The target is the HTH iclR-type domain-containing protein from Archaea.

Target sequence: MVNLFLDFLGDNPTTRLLEFLITGREFDYSLTDMAKNAGIGWSTIHRILPRLIKQKIVVETREIGRAKLFKLNQKNEEVKKLIELYDGLLAKQLEQIKEKNLLVAAK

Starting binder, a 64-residue minibinder: DEELEEEFIEIVKEFSEKKDPKKFKKFAEKFLEKLLSMDDSEESAKLALKALRIFILFYRRFSQ

A model of the two together, with the target as the first chain:
Amino acid sequence: MVNLFLDFLGDNPTTRLLEFLITGREFDYSLTDMAKNAGIGWSTIHRILPRLIKQKIVVETREIGRAKLFKLNQKNEEVKKLIELYDGLLAKQLEQIKEKNLLVAAK
Amino acid sequence: DEELEEEFIEIVKEFSEKKDPKKFKKFAEKFLEKLLSMDDSEESAKLALKALRIFILFYRRFSQ
């Protein structure tokens, strides 16, 4: 499956983290979850996450025991535009699936 | 449609319990084909988009 978001913006640790957080925007995540699921190193996430928090793109939501959880800040206007971009690119994939199904039905 | 959302939730619940990526992909593709064969309403398109996004999320997390 082609990742249209990374193809459009470039594939680097920051875009990988954003792509993951936008894909699962309903949930919050620990630092470990974010690093693992975004496919970025431990030192890398410690370098980039503070900047995203300062820009209010990511917010801390809660603390469970000693683990801090973070979430995409959907109230941020720039984040809303990133979500619109992501969803628009994903809709292209949905149209491709729809066209493939129509071709199969025609046979 | 609340019936379709319930079906989506059951697919996600079953996959999260059994963690079978191949079976999940098959059920997810079948469900998306069902949604795409329905009307062209804005609500139906939004549901299909959300379903695709959540299927991608779970497929990536459990196929590793």

Nothing here has been tested at the bench: the structures, and every verdict on binding, are a model's predictions.

The first candidate makes one edit to the starting design, which serves as the first reference: L49D, in the binder's helix 3. Within the binding region of the binder, L49D is predicted to disfavor binding to the target. In the reference, L49 rests against L90 and A91 of the target, a small greasy patch. The model finds no dependable placement for D49, so no replacement contacts can be read. A likely reason is that a charged side chain is a poor substitute for leucine against those nonpolar neighbors. The reference stays as it is.

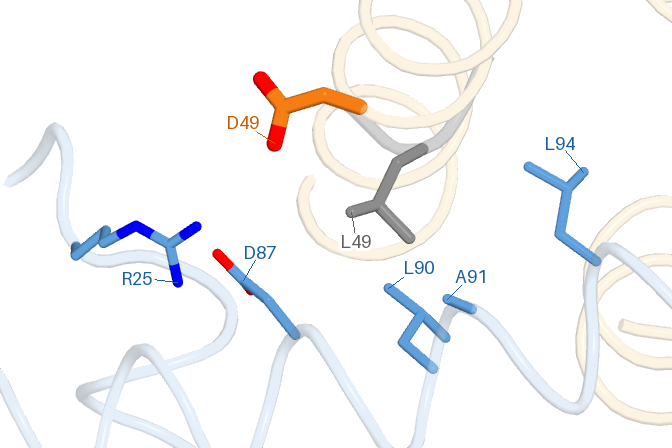
Close-up of L49D laid onto the earlier design's pose, with the old side chain in gray, the new one in orange and target residues R25, D87, L90, A91 and L94 in blue. The close-ups each come from a single predicted structure, whose polar contacts are dashed; the text follows the consensus of the predictions, so the two can differ.

The next candidate combines L49N/I54D/R61T, all in helix 3. On this prediction, the three edits together would make binding no different. N49 gives up the packing on the target's L90 and A91 but forms a hydrogen bond with the target's D87. I54 and R61 had only marginal contact with the target, and their replacements have none that lasts. Elsewhere, the binder's L32 now packs on I97, I56 on T23, and Q64 hydrogen-bonds to K36. These gains may offset the lost packing, though the combination can't show which edit matters. The reference is kept.

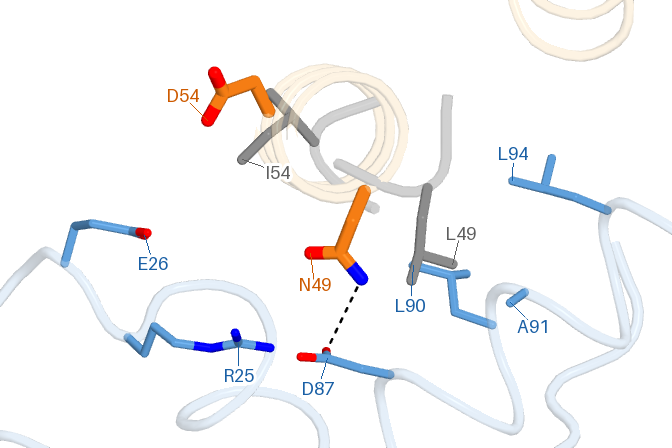
Close-up of L49N and I54D, with target residues R25, E26, D87, L90, A91 and L94.

L36I, in helix 2, is the single edit in the following candidate. Predicted affinity class for L36I: unaltered, or close to it. The reference's L36 packs on L94 and K98 of the target. The position of I36 is not well resolved, so its contacts can't be compared directly. Leucine and isoleucine are both nonpolar and nearly equal in size, which may be why the swap costs so little. It is not carried forward.

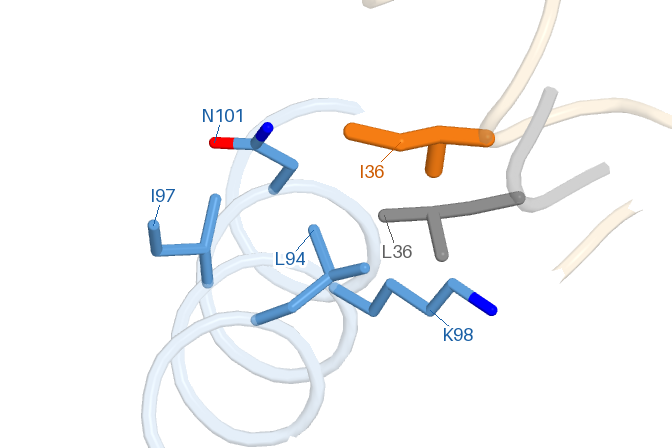
Close-up of L36I, with target residues L94, I97, K98 and N101.

Another candidate pairs E33I in helix 2 with R53E in helix 3. What E33I/R53E is predicted to do to binding is weaken it. E33 only grazes the target's N101, while R53 is far busier: it hydrogen-bonds to the backbone of T23, packs on T23, R25 and Y86, and forms a salt bridge with E26, despite sitting near the like-charged R25. Neither new side chain has a reliable placement. Glutamate at 53 would put a negative charge where the arginine had been pairing with the target's acidic E26, a plausible source of the loss, but the two edits aren't separated. The reference stands.

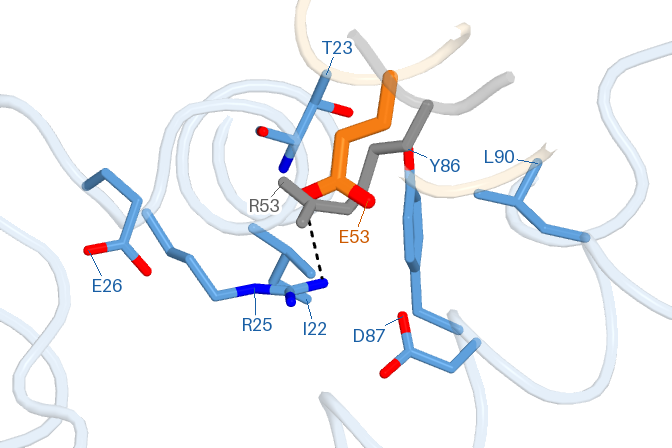
Close-up of R53E, with target residues I22, T23, R25, E26, Y86, D87 and L90.

E33K/A48G/R53H comes next, with one edit in helix 2 and two in helix 3. The three edits in the binder, when compared with the reference, produce looser binding by the model's estimate. A48 had packed on the target's L94, and R53 had the same T23, R25, Y86 and E26 contacts as before. None of the three replacements is placed with confidence. Histidine is shorter than arginine and often uncharged, so it may not sustain the salt bridge to E26; how much the other two edits contribute is unknown. The reference does not change.

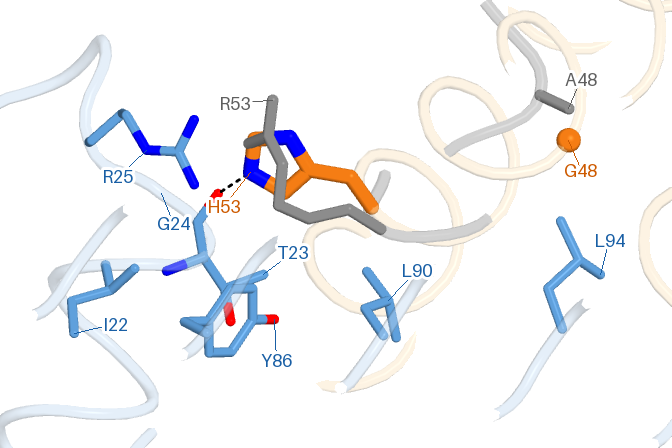
Close-up of R53H and A48G, with target residues I22, T23, G24, R25, Y86, L90 and L94.

The candidate after that carries E33D/L36K/R53K. Within the binding region of the binder, this trio is predicted to disfavor binding to the target. The reference has L36 against L94 and K98, and R53 spanning T23, R25, Y86 and E26. All three new side chains lack a trustworthy pose. R53K keeps the positive charge, but L36K brings a second one close to the target's K98, where repulsion is a reasonable suspicion. The trial can't divide the blame, and its edits are dropped.

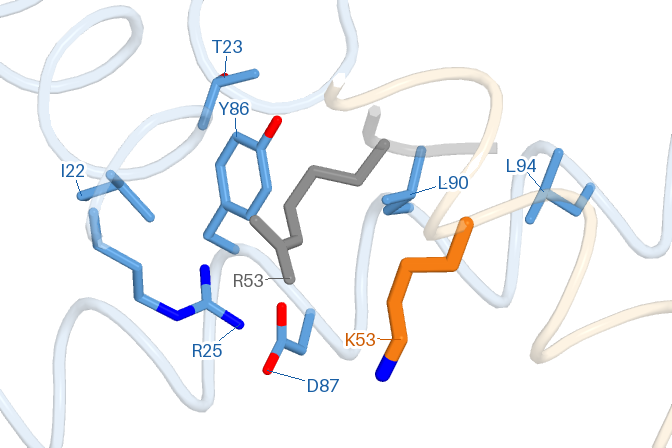
Close-up of R53K, with target residues I22, T23, R25, Y86, D87, L90 and L94.

A48L/L52Q/R53F changes three helix 3 positions that all face the target. On this prediction, the combination would make binding weaker. In the reference, A48 packs on L94, L52 packs on L90, L94 and I97, and R53 makes its mixed polar and packing contacts. The model can't settle any of the replacements. Two of them run against the local chemistry: glutamine is polar where L52 met nonpolar residues, and phenylalanine cannot form a salt bridge with E26. Either could contribute, and the reference is retained.

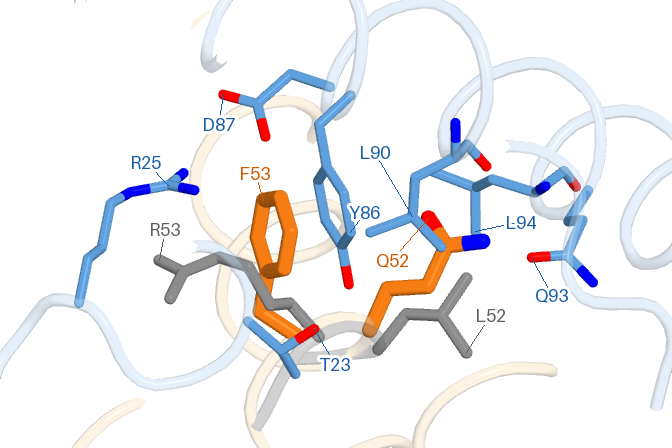
Close-up of R53F and L52Q laid onto the earlier design's pose, with target residues T23, R25, Y86, D87, L90, Q93 and L94.

D40T, in a loop, and L49F, in helix 3, are tried together. Predicted affinity class for D40T/L49F: compromised. D40 forms a salt bridge with the target's K98, and L49 packs on L90 and A91. Neither T40 nor F49 is confidently positioned. Threonine has no charge to offer K98, and phenylalanine is bulkier than leucine, so both edits are open to suspicion and neither can be singled out. The design moves on without them.

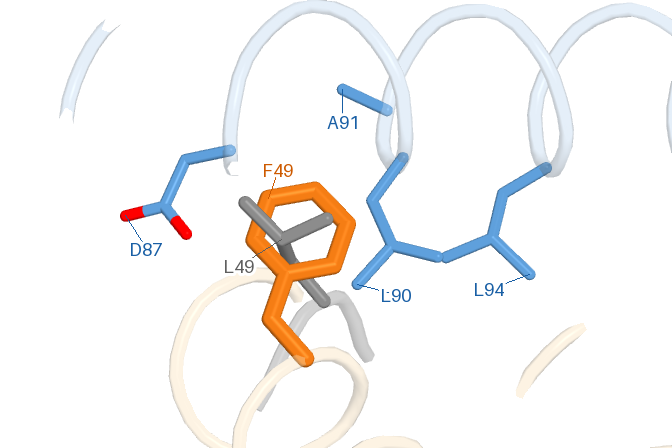
Close-up of L49F, with target residues D87, L90, A91 and L94.

L47F, in helix 3, is the only edit in this candidate. What L47F is predicted to do to binding is leave it roughly as is. Neither L47 nor F47 has a steady contact with the target, which fits the small effect. Some contacts shift elsewhere: the binder's L36 trades L94 for N101, and D40 no longer forms its salt bridge with K98. The verdict barely moves even so. The reference remains in place.

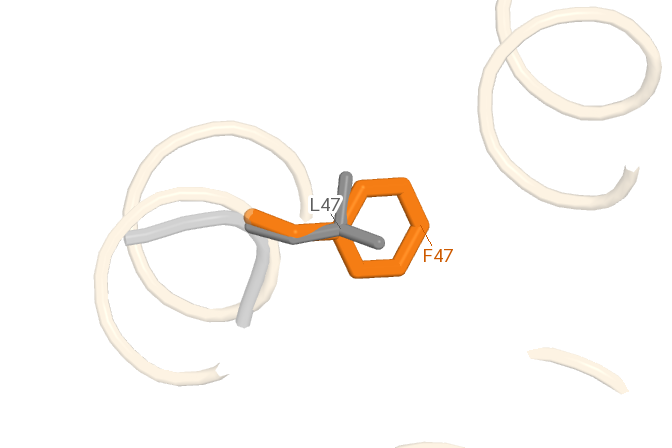
Close-up of L47F, where no target residue is close enough to be drawn.

Next is L52V, also in helix 3. L52V in the binder, when compared with the reference, produces roughly equivalent binding in the model's view. L52 packs on L90, L94 and I97 of the target; V52 keeps the first two and loses I97. Valine is smaller but still nonpolar, which may explain why most of the packing survives. The L36 contact with L94 and the D40 salt bridge with K98 also disappear, again with little apparent cost. L52 stays in the reference.

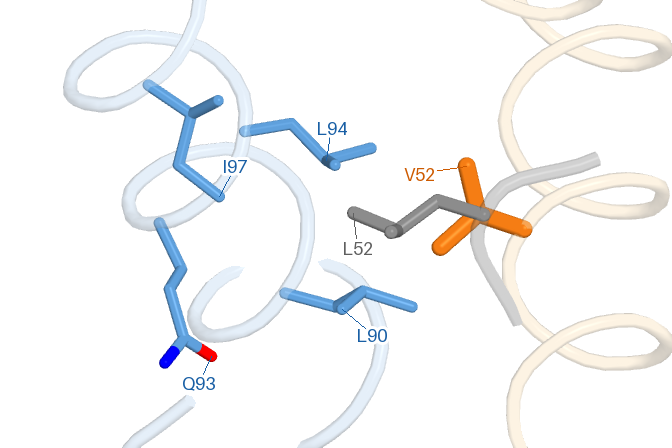
Close-up of L52V, with target residues L90, Q93, L94 and I97.

R60D reverses a charge in helix 3. Within the binding region of the binder, R60D is predicted to disfavor binding to the target. The reference's R60 forms a salt bridge with the target's E19. D60 has no dependable pose, but its charge is negative like that of E19, so the attraction is gone and repulsion may take its place. This is a single edit, so the predicted loss belongs to position 60. The arginine stays.

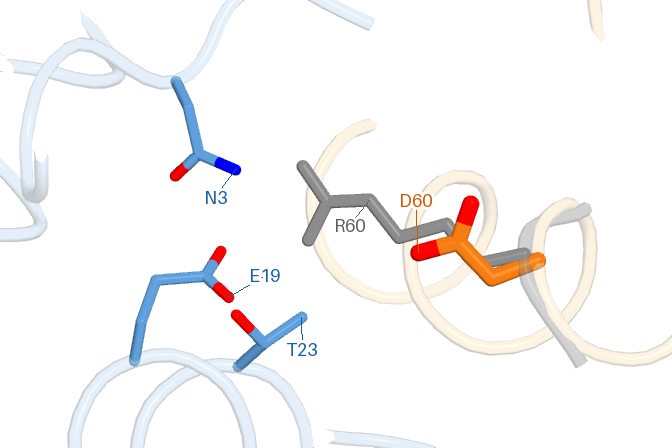
Close-up of R60D, with target residues N3, E19 and T23.

One position further along helix 3, the next candidate carries R61I. On this prediction, R61I would make binding stronger. The local contacts say little about why: R61 brushes Y29 and N37 of the target, and I61 brushes only N37. Elsewhere, Q64 of the binder now packs on K36, while L36 loses its packing on L94. That exchange doesn't clearly account for the gain. R61I is carried forward, and the design containing it becomes the new reference.

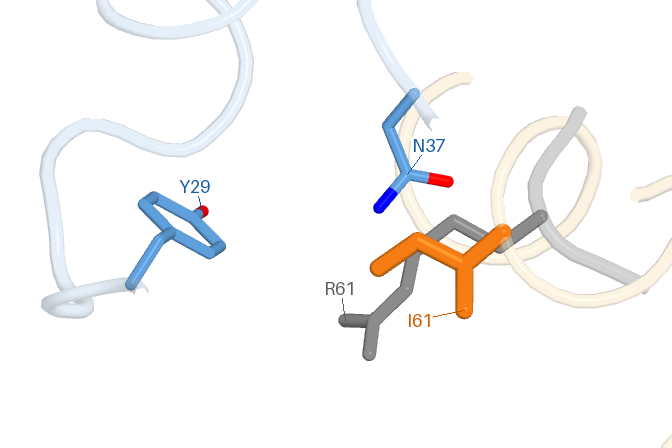
Close-up of R61I, with target residues Y29 and N37.

V12R in helix 1 and E33M in helix 2 are now added to that reference. Predicted affinity class for V12R/E33M: unaltered, or nearly so. Residue 12 lightly touches the target's F27 before and after the edit. E33 has no steady contact in this reference, whereas M33 packs on N101. L36 regains L94 and L52 regains I97. The extra contacts bring no clear predicted benefit, and nothing in the contacts themselves says why. Neither edit is kept.

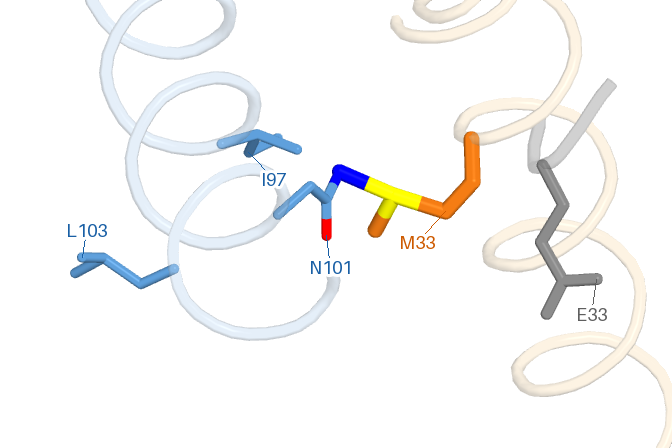
Close-up of E33M, with target residues I97, N101 and L103.

The following candidate changes three helix 3 positions: R53E/L57A/Y59W. What this set is predicted to do to binding is weaken it, by a large margin. R53 has its usual contacts plus packing on L90, and L57 packs on F20, T23, G24 and F27 of the target. Y59 has no steady contact. None of the new side chains is placed reliably. Alanine is much smaller than leucine and would probably leave the F20 and F27 area underfilled, while R53E again sets an acid near E26. Their shares can't be separated. The reference holds.

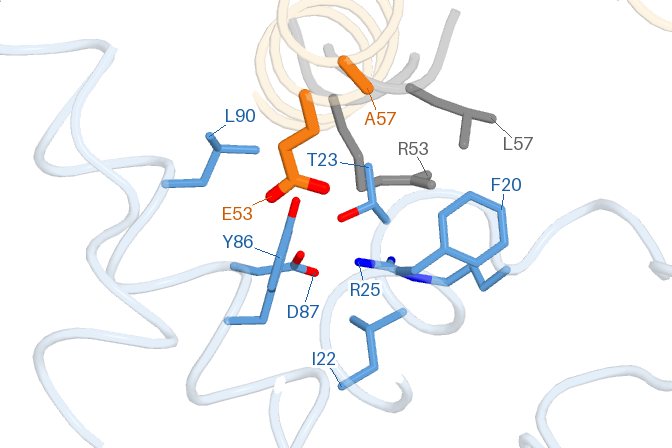
Close-up of R53E and L57A laid onto the earlier design's pose, with target residues F20, I22, T23, R25, Y86, D87 and L90.

L52Y/I56L/F62L is another helix 3 trio. The three edits in the binder, when compared with the reference, produce tighter binding, according to the model. L52 packs on L90 and L94; Y52 keeps both and adds Q93 and I97. I56 had packed on the target's M1, while L56 only skims L90. Residue 62 has no steady contact either way. L36 also packs on L94 again, and R60 gains a hydrogen bond to the backbone of N37. Tyrosine's larger aromatic ring may help it cover more of this surface, though the gain belongs to the set. All three edits join the reference.

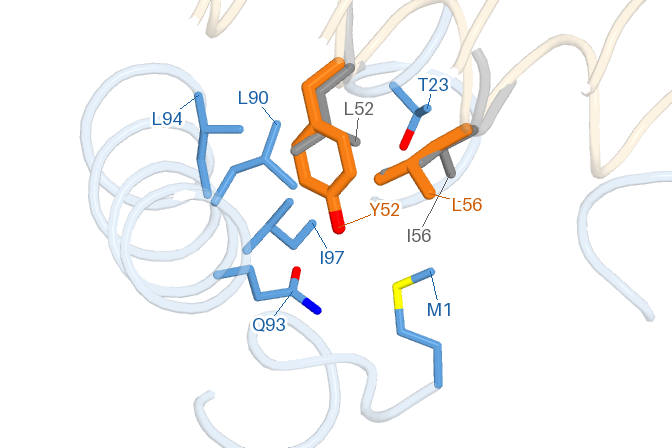
Close-up of L52Y and I56L, with target residues M1, T23, L90, Q93, L94 and I97.

A51V, still in helix 3, is tested alone on the updated reference. Within the binding region of the binder, A51V is predicted to have a largely neutral influence on binding to the target. Neither alanine nor valine at 51 has a steady contact with the target, and no other contact changes. With the side chain away from the interface, a small effect is unsurprising. A51 is retained.

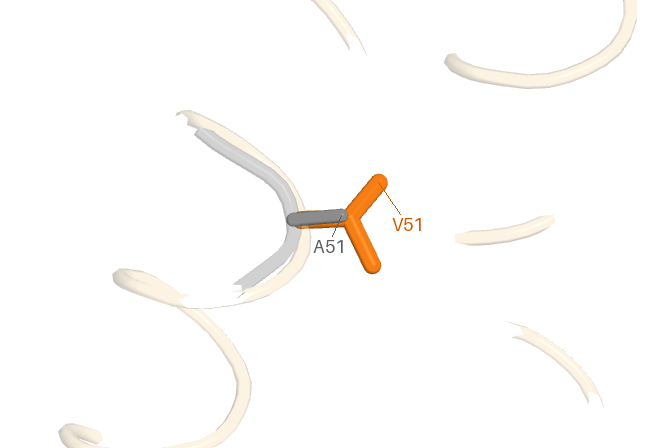
Close-up of A51V, where no target residue is close enough to be drawn.

E6R in helix 1, F27K in helix 2 and L57F in helix 3 make up the next candidate. On this prediction, E6R/F27K/L57F would make binding stronger. The binder's residues 6 and 27 have no steady target contact before or after. L57 packs on the target's F20, T23, G24 and F27; F57 keeps all four and adds Y29. The binder's F58 gives up its contact with the target's F27. A larger aromatic side chain suits a site lined with F20, F27 and Y29, but the other two edits may also contribute. All three are carried into the new reference.

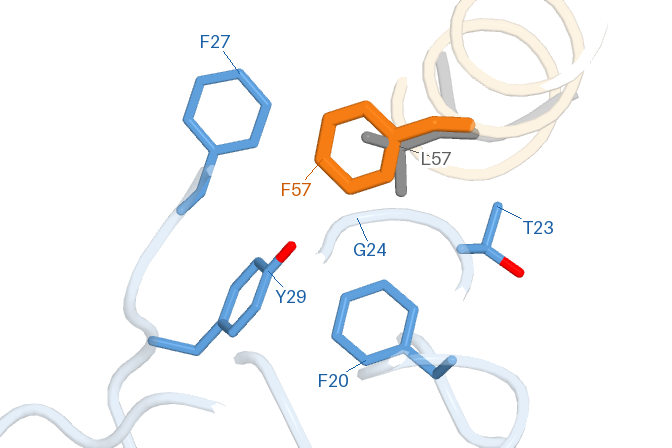
Close-up of L57F, with target residues F20, T23, G24, F27 and Y29.

F31V in helix 2 is then paired with L49I in helix 3. Predicted affinity class for F31V/L49I: compromised. In this reference L49 packs on D87, L90, A91 and L94; I49 keeps all but L94. Residue 31 makes no steady target contact with either side chain. F58 regains the target's F27, and L36 loses K98. These modest changes don't settle the cause, and F31V could matter through the binder's own structure. The reference is unchanged.

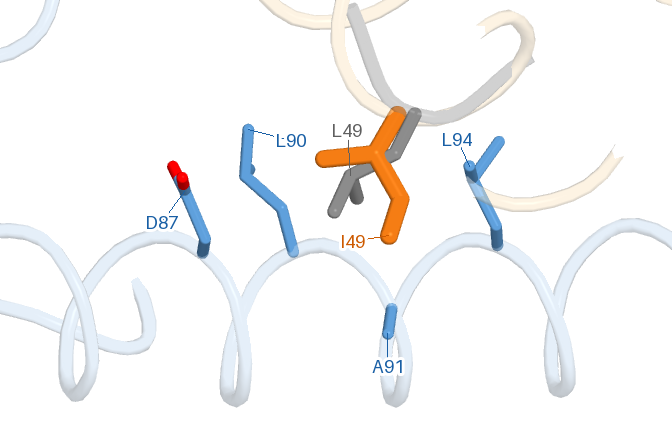
Close-up of L49I, with target residues D87, L90, A91 and L94.

L36I in helix 2 returns, now together with L49V in helix 3. What L36I/L49V is predicted to do to binding is strengthen it. I36 keeps K98 but loses L94, and V49 likewise keeps D87, L90 and A91 but loses L94. L56 now packs on L90, while R53 no longer does. The contact list doesn't grow, so it doesn't explain the improvement, and the pair can't be split. Both edits are accepted.

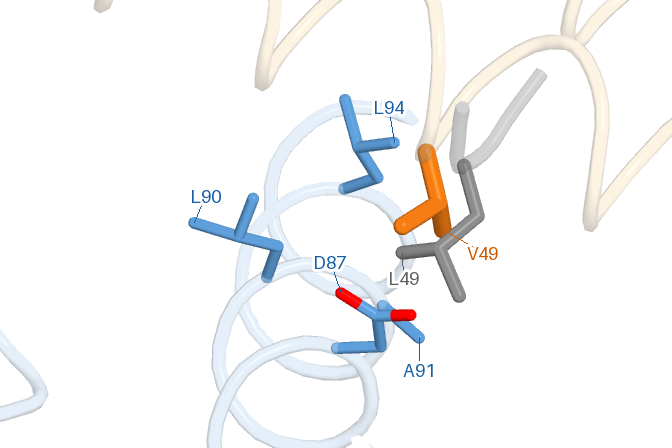
Close-up of L49V, with target residues D87, L90, A91 and L94.

This last candidate is the best design overall, predicted to bind far better than the starting one, with a confidently modelled interface.

Final binder: DEELEREFIEIVKEFSEKKDPKKFKKKAEKFLEKLISMDDSEESAKLAVKAYRIFLFFYRILSQ

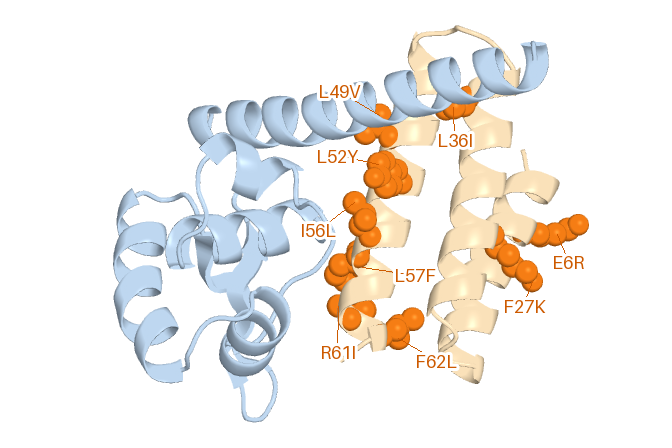
The whole final complex, with the target in pale blue, the binder in pale orange and the side chains that differ from the start as orange spheres.

What the predictions favor for this target is a helix 3 that combines greasy packing with well-placed positive charge. Position 53 favors arginine, which reaches T23, R25, Y86 and E26 of the target at once; glutamate, histidine, lysine and phenylalanine all appear in weaker candidates, though always alongside other edits. Position 60 also favors arginine, facing E19, and here the evidence is cleaner, because aspartate alone is predicted to hurt.

Position 57 calls for a large nonpolar side chain among F20, F27 and Y29. Phenylalanine arrives with a gain and alanine with a large loss, both in combinations. Position 52 tolerates valine and seems to welcome tyrosine, which in the final design packs on L90, Q93 and L94 and hydrogen-bonds to Q93; glutamine appears only in a losing set. Position 49, beside D87, L90 and A91, is fussier. Aspartate alone is unfavorable, valine belongs to the best design, and asparagine is tolerated in company, while phenylalanine and isoleucine sit in losing pairs that leave their own effects open.

At the edge, position 36 accepts leucine or isoleucine near K98, and lysine there is a doubtful choice. D40 can pair with K98, and that salt bridge comes and goes without a clear penalty, although D40T does sit in a losing pair. The edits to avoid first are an acid at 49 or 60, followed, with less certainty, by the loss of R53 or of bulk at 57.